# Minibinder variants against a Cardiobacterium copper metallochaperone

The target was a copper metallochaperone from Cardiobacterium, a bacterial analog of Cox17. Its site comprised methionine-rich strands, neighboring loops and a helix.

Target sequence: MKKILILGALISSAAMAAGDVSVSNCLIQEVIPGKQMTGAFFDIENKGKEDVKLTGAAADKITSHVELHEMIHKDGKMEMSQIQEYNVPPGSVHHFKKGGYHVMLMDIEDKNFPKVGETYPLELKLSNGETLKCDAKTITVKEAIEHFKVEDGKAGGHDMKDGHDKKDEAKHEHKHG

Starting binder, 69 residues: MSFEDYLREEYNLELIPLSKDPVPKEVYNMLPFALIVIIIFLQENLDEMDFKVTRKGKEYYFKLKRIEQ

A model of the two together, with the target as the first chain:
Amino acid sequence: MKKILILGALISSAAMAAGDVSVSNCLIQEVIPGKQMTGAFFDIENKGKEDVKLTGAAADKITSHVELHEMIHKDGKMEMSQIQEYNVPPGSVHHFKKGGYHVMLMDIEDKNFPKVGETYPLELKLSNGETLKCDAKTITVKEAIEHFKVEDGKAGGHDMKDGHDKKDEAKHEHKHG
Amino acid sequence: MSFEDYLREEYNLELIPLSKDPVPKEVYNMLPFALIVIIIFLQENLDEMDFKVTRKGKEYYFKLKRIEQ
Repeated sequence: MKKILILGALISSAAMAAGDVSVSNCLIQEVIPGKQMTGAFFDIENKGKEDVKLTGAAADKITSHVELHEMIHKDGKMEMSQIQEYNVPPGSVHHFKKGGYHVMLMDIEDKNFPKVGETYPLELKLSNGETLKCDAKTITVKEAIEHFKVEDGKAGGHDMKDGHDKKDEAKHEHKHG
Repeated sequence: MSFEDYLREEYNLELIPLSKDPVPKEVYNMLPFALIVIIIFLQENLDEMDFKVTRKGKEYYFKLKRIEQ
């Protein structure tokens, strides 16, 4: 029996990892009292050669009601809505912290509130049948603001190329400039 | 402490609902996830920012505004 044949079968069945998609930097914001909802954030990278879509997520220790959401910032206006999927093109890195995409954890019972400083499993469901897993650290609202705030790159100080120049380029590419 | 109180006390920001229809509790509960809105507001040093939440086919409008003395 050739080991190449066995190895190929195991690779094909186990991971569906042909896309080389990974997740990192997973965070959950604490639930603000009275809200029963919070967000989760992460980075997703596709080092593969095929398009992969994020189609869902799970945080089973916290809630069974999980949605994907987007926030679009354009011309000083901000729009938040649910999305069904998010495309992760080959060779791309997508940050679910800046640019407004996040996982919403909803209908959280008080007994299941994530505790600041603790980690909780987060699963990301991909269109290729793969499930990515990470341990998301629970942070305070203040920590989330400080973490995502580019204080060193605050609007005037750092290179805000993707926010400033790319917004204009993206509008132009969307037919309307 | 409500999220609205947190914004006012910690960041000198006021959250103003602009829609005529009452905003459902579910939509209000989603607002703390809008930390990215706050971060963008702070990073861009804005005096105000309009934002919209679309939920189940309905749009809810808000303004985040710097409190003046």

The binder's second helix lay across target Met37, Met71 and Met104, while its second strand paired with the backbone of target Met78 and Met80. All structures and outcomes came from computation, not from an assay. Each variant was compared with the parent sequence, the best design at that point.

## 1. Ala34Met, Ile39Glu, Gln43Ile

Binder Ile39 rested on target Ile145 and Phe148; Ala34 grazed target Met71, and Gln43 target Phe148 and Lys149. Predicted binding was reduced. The variant could not be placed reliably, though putting a carboxylate against hydrophobic side chains was a plausible cost.

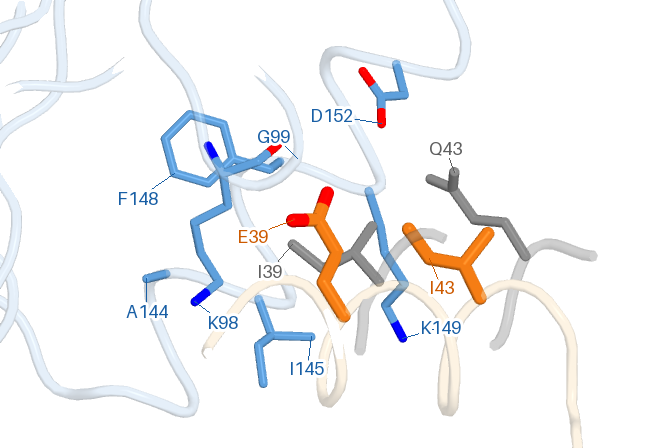
Ile39Glu and Gln43Ile, old side chains gray and new ones orange, near target Ile145, Phe148 and Lys149 in blue. In every panel, a dashed line is a polar contact in that particular model; the text follows the consensus of the predictions, so the two can differ.

## 2. Val37Ala, Ile39Glu, Arg55Gln

Binder Val37 touched target Met71 and Met78, Ile39 met target Ile145 and Phe148, and Arg55 formed a salt bridge with target Glu67. The calculation disfavored the variant. No dependable arrangement emerged; lost nonpolar contact, lost charge pairing or both may have been responsible.

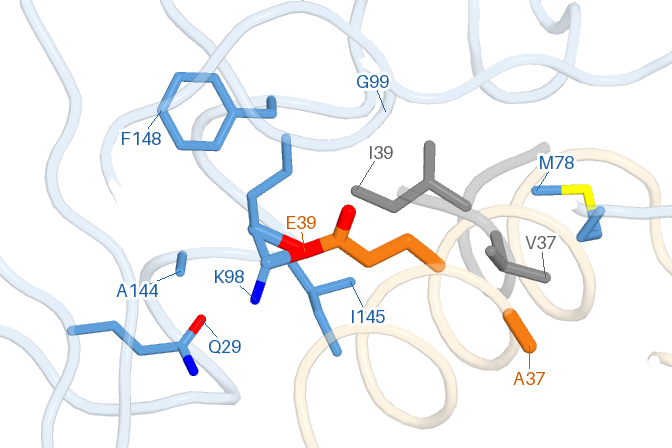
Ile39Glu and Val37Ala with target Met78, Ile145 and Phe148.

## 3. Met30Leu, Gln43Met, Arg55Tyr

Binder Met30 nestled among target Met37, Met80 and Met104, Gln43 skimmed the target helix, and Arg55 paired with target Glu67. By the model, this variant was far less likely to bind. Its position was uncertain. Tyrosine lacked arginine's charge, and branched leucine may have fitted the methionine cluster poorly.

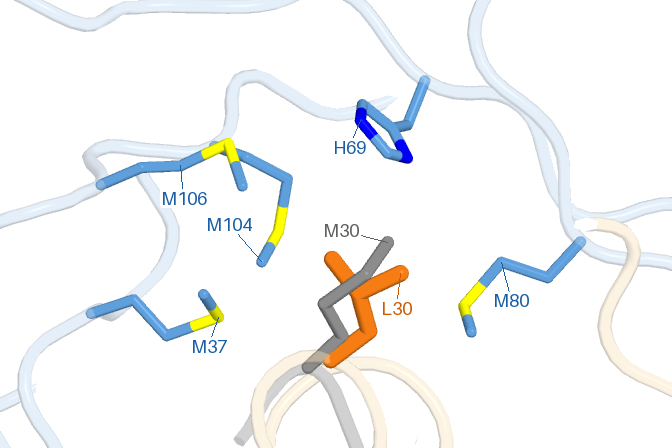
Met30Leu among target Met37, Met80 and Met104.

## 4. Ile39Phe, Ile40Leu, Met49Arg

Binder Ile39 contacted target Ile145 and Phe148, while Ile40 and Met49 shared target Met78, with Ile40 also reaching target His73. The replacements were predicted to destabilize the complex. Without a trustworthy structure, the cause remained unresolved.

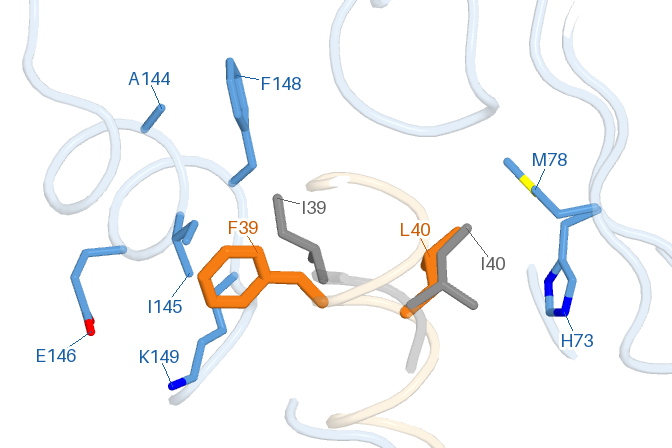
Ile39Phe and Ile40Leu, overlaid on the earlier pose, near target His73, Met78, Ile145 and Phe148.

## 5. Asn29Asp, Ile39Leu, Leu42Met

Binder Asn29 lay against target Lys35 and Met37, hydrogen-bonding to the lysine's backbone. Ile39 touched target Ile145 and Phe148, and Leu42 brushed target Ile145 and Lys149. The modelled interface improved, and this became the parent sequence.

Asp29 formed a salt bridge with target Lys35, Leu39 retained target Ile145, and Met42 made no lasting contact. The binder shifted, bringing its Phe33 against target Phe41 and His102. The charge pair and aromatic packing probably helped, although no replacement was tested alone.

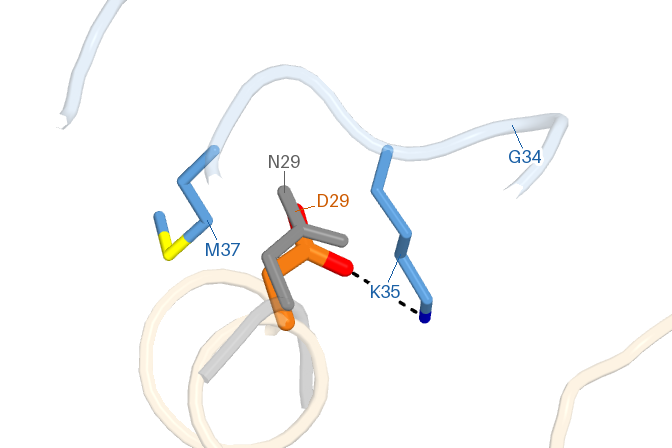
Asn29Asp beside target Gly34, Lys35 and Met37.

## 6. Met1Leu, Ile40Met, Thr54Val

Binder Met1 grazed target Pro33, Ile40 now met target Phe148 and Asp152, and Thr54 shared a backbone hydrogen bond with target Met80. The modelled interface deteriorated. Leu1 had no steady partner, while Val54 kept the bond and added target Glu79 and Ser81. Met40 contacted target Lys98 instead, perhaps giving up useful packing.

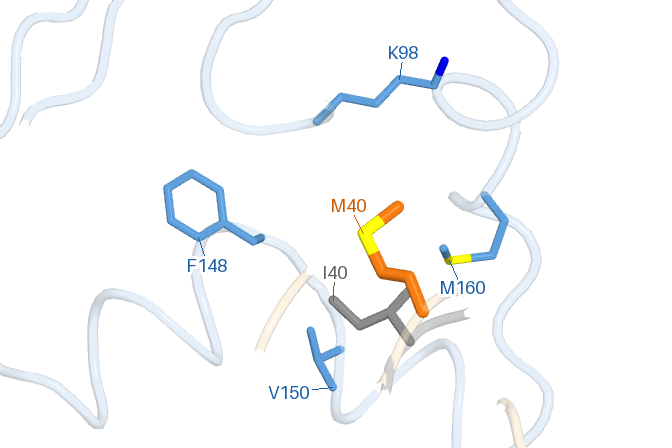
Ile40Met, with the old binder overlaid on the new pose, near target Lys98 and Phe148.

## 7. Phe33Glu, Phe41Tyr, Arg55Tyr

Binder Phe33 sat among target Gln29, Thr38, Gly39, Phe41, His102 and Met104. The binder's own Phe41 touched target His73 and Met78, and its Arg55 engaged target Glu67 and Gln82. Predicted binding was greatly reduced. No reliable pose was found, but a charge in the phenylalanine's pocket and removal of the salt bridge were both likely penalties.

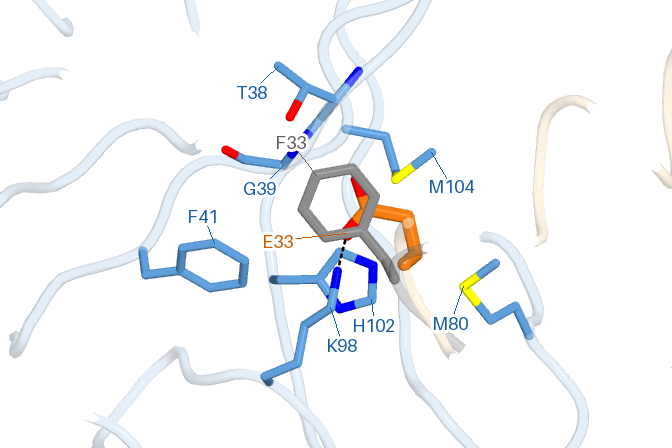
Phe33Glu among target Gly39, Phe41, His102 and Met104.

## 8. Lys52Ala

Binder Lys52 paired through its backbone with target Met78 and Met80, while its side chain lay along target Glu79 in a salt bridge. The calculation strongly disfavored alanine. The backbone bonds survived, but the Glu79 contact vanished and binder Ile36 left target Phe148. Strand pairing apparently needed side-chain support, which a new bridge from binder Glu10 to target Lys142 did not replace.

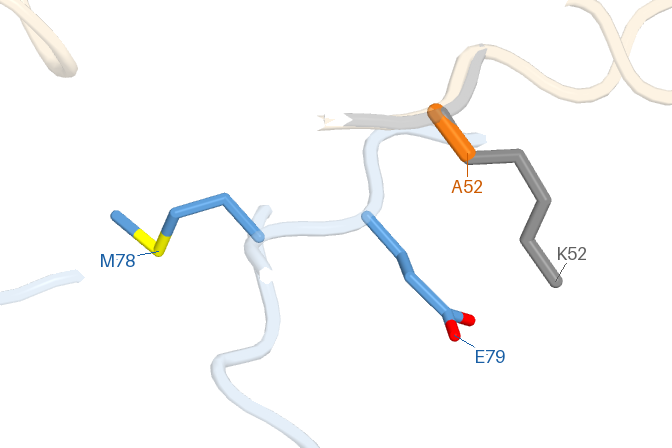
Lys52Ala opposite target Met78 and Glu79.

## 9. Lys25Tyr, Ala34Ile, Thr54Trp

Binder Lys25 skimmed target Gly34, Ala34 fitted against target Met71 and Met80, and Thr54 bonded to the latter's backbone. The model judged the variant less likely to bind. Tyr25 stayed peripheral and Trp54 added target Ser81, but binder positions 34 and 38 both lost target Met71. Extra bulk at 34 may have unseated the helix.

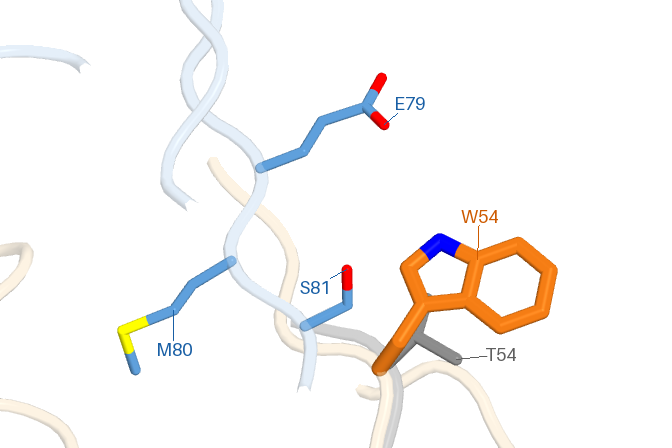
Thr54Trp alongside target Glu79, Met80 and Ser81.

## 10. Arg55Glu

Binder Arg55 made a salt bridge with target Glu67 and a hydrogen bond to target Gln82. Reversing its charge was predicted to destabilize the complex severely. The binder had no convincing placement, plausibly because attraction had become repulsion. Every earlier variant lacking this arginine had also fared worse.

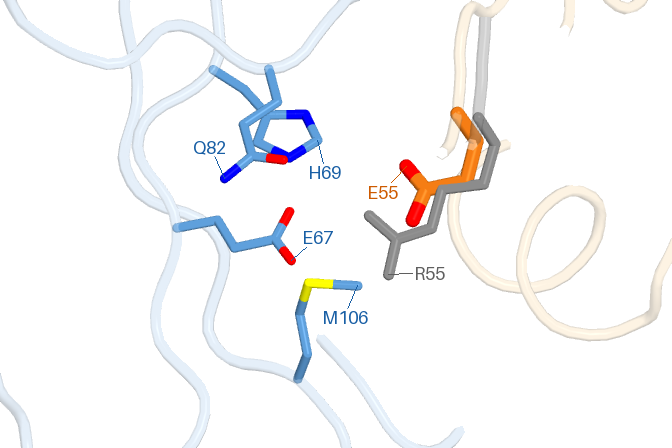
Arg55Glu near target Glu67, His69 and Gln82.

## 11. Val37Met, Ile38Phe, Leu39Phe

Binder Val37 touched target Met71, Ile38 target Met71 and Met78, and Leu39 target Ile145. Enlarging all three reduced predicted binding. In a shifted pose, binder Met37 added target Met78 and Phe39 added target Ala144 and Phe148, but Phe38 lost steady contact. Binder Ala34 and Ile36 also lost partners, suggesting that the bulk displaced the helix.

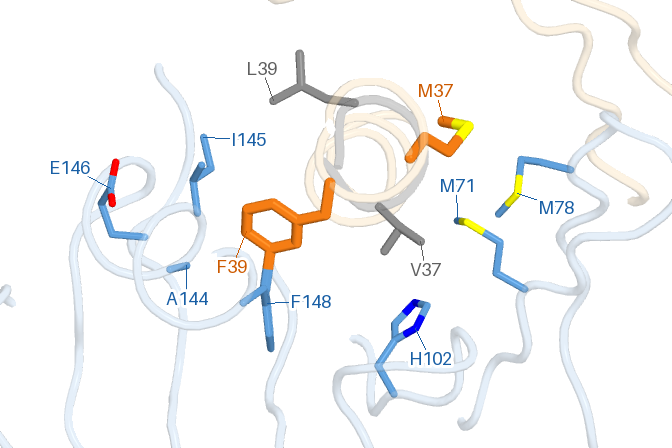
Val37Met and Leu39Phe with target Met71, Met78, Ile145 and Phe148.

## 12. Asp29Asn, Ile40Leu, Met49Gln

Binder Asp29 paired with target Lys35, Ile40 met target Phe148 and Asp152, and Met49 lay on target Lys77 and Met78. This combination was disfavored by the calculation. Leu40 touched target Phe148 and Lys149, and Gln49 bonded to the backbone of target Gly76. Asn29 exchanged the salt bridge for hydrogen bonds, possibly a poorer match for lysine.

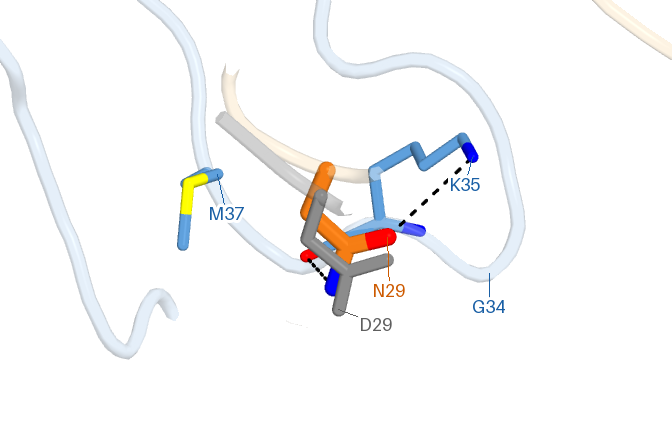
Asp29Asn beside target Lys35 and Met37.

## 13. Pro32Ala, Phe41Asp, Met49Gln

Binder Pro32 contacted target Ile32, binder Phe41 covered target His73 and Met78, and Met49 touched target Lys77 and Met78. Predicted binding improved, and all three replacements entered the parent sequence.

Ala32 met target Lys35, Asp41 had no persistent partner, and Gln49 kept target Met78 while bonding to the backbone of target Gly76. Binder Asp29 gained a hydrogen bond to the backbone of target Gln36, and Leu31 reached target Met80. Removing proline may have let the helix settle differently, but the contributions were not separable.

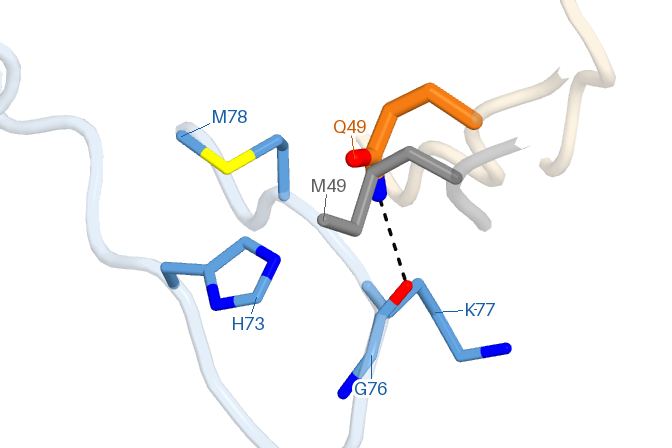
Met49Gln near target Gly76, Lys77 and Met78.

## 14. Lys25Arg

Binder Lys25 only brushed target Gly34, Lys35 and Gln36. Predicted binding was essentially unchanged, so lysine stayed. Arg25 found no steady contact, consistent with a peripheral position, and binder Glu26 moving away from like-charged target Asp107 brought no evident benefit.

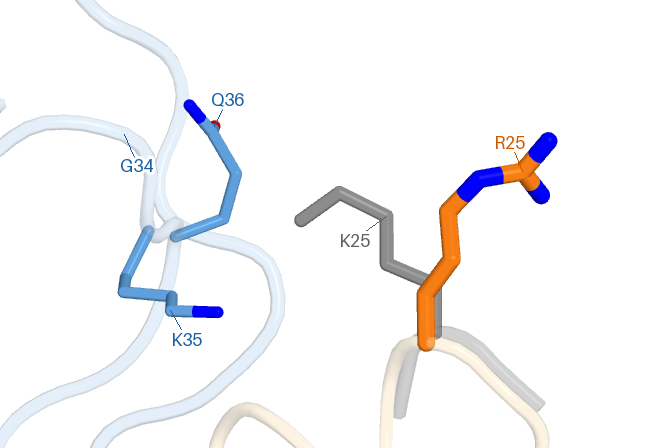
Lys25Arg by target Gly34, Lys35 and Gln36.

## 15. Val37Ser

Binder Val37 leaned on target Met71. Serine was predicted to stabilize the complex and was carried forward. It lay against target Lys98 instead, where a small polar group may have been better suited, although no hydrogen bond appeared to explain the gain.

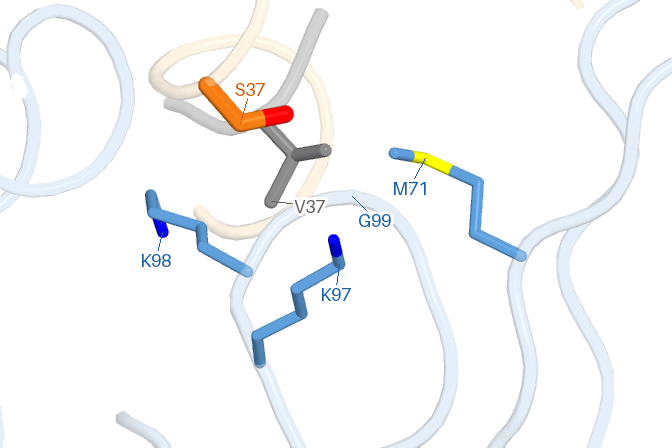
Val37Ser with target Met71 and Lys98.

## 16. Ile40Val

Binder Ile40 now rested on target Ile145 and Lys149. The calculation had no clear preference, and the parent sequence stood. Val40 kept only Lys149, while binder Leu39 picked up target Ile145 and Ala34 regained target Met71, perhaps compensating for the missing methyl group.

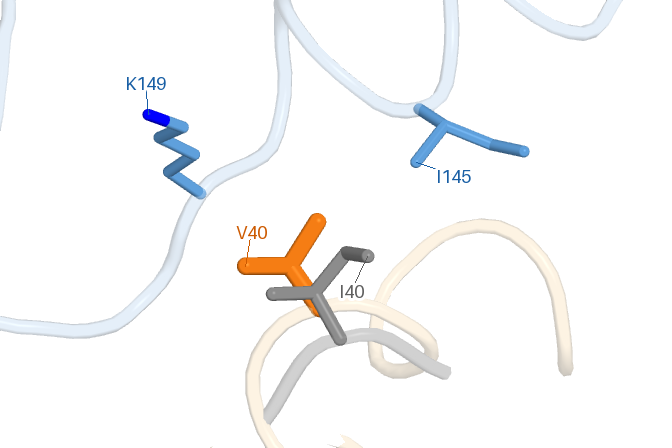
Ile40Val beside target Ile145 and Lys149.

## 17. Ile36Tyr, Ile40Trp, Phe51Ile

Binder Ile36 touched target Ile32, Lys98, Val141 and Ile145; Ile40 met target Ile145 and Lys149; and Phe51 covered target Met78 and Met80. The modelled interface deteriorated. Tyr36 lost target Lys98, Trp40 lost target Ile145, and Ile51 scarcely reached the methionines. Poorer packing probably outweighed a restored salt bridge between binder Lys52 and target Glu79.

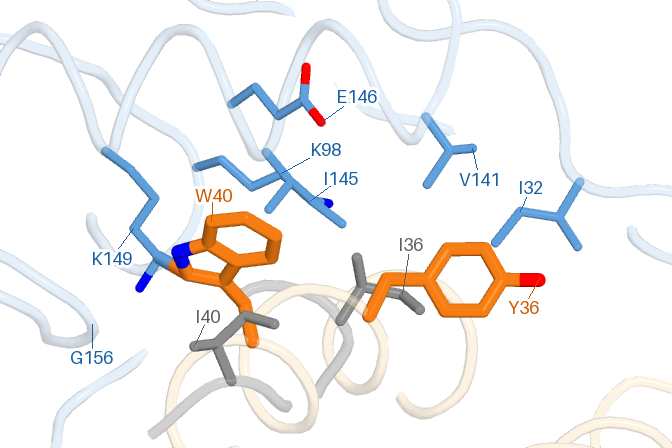
Ile36Tyr and Ile40Trp near target Ile32, Lys98, Ile145 and Lys149.

## The resulting design and the target's preferences

Variant 15 was the best overall, and by the model far more likely to bind than the start. It carried Asn29Asp, Pro32Ala, Val37Ser, Ile39Leu, Phe41Asp, Leu42Met and Met49Gln.

Final sequence: MSFEDYLREEYNLELIPLSKDPVPKEVYDMLAFALISILIDMQENLDEQDFKVTRKGKEYYFKLKRIEQ

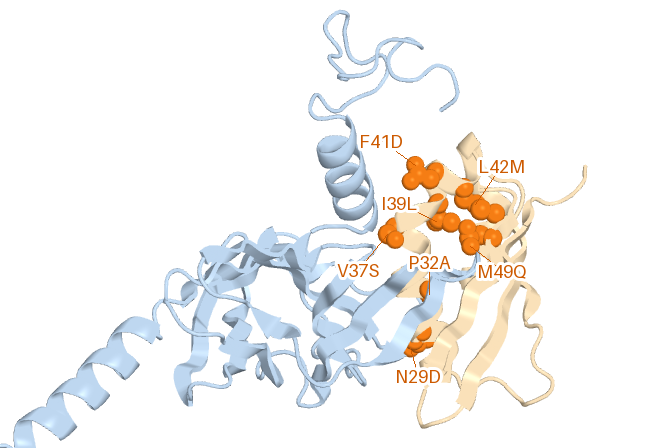
The final complex, target pale blue and binder pale orange, with side chains changed from the start as orange spheres.

The predictions favored a binder strand whose positions 50, 52 and 54 paired with the backbone of target Met78 and Met80, supported by long, positive side chains: Lys52 against target Glu79 and Arg55 against target Glu67. Single replacements supported both residues, as well as small, polar Ser37 beside target Lys98.

Other preferences rested on contacts and combined replacements. The favored binder placed aromatic Phe33 against target Phe41, His102 and Met104, Met30 and Phe51 on the target's methionines, and aliphatic Ile36 and Ile40 on its helix, with valine tolerated at 40. It kept positions 32 and 34 small, and offered acidic Asp29 to target Lys35 and the Gln49 amide to target Gly76.

The calculations argued most clearly against trimming binder Lys52 to alanine or reversing the charge of Arg55. More tentatively, they disfavored glutamate at binder positions 33 or 39 and added bulk along the contact face of its helix.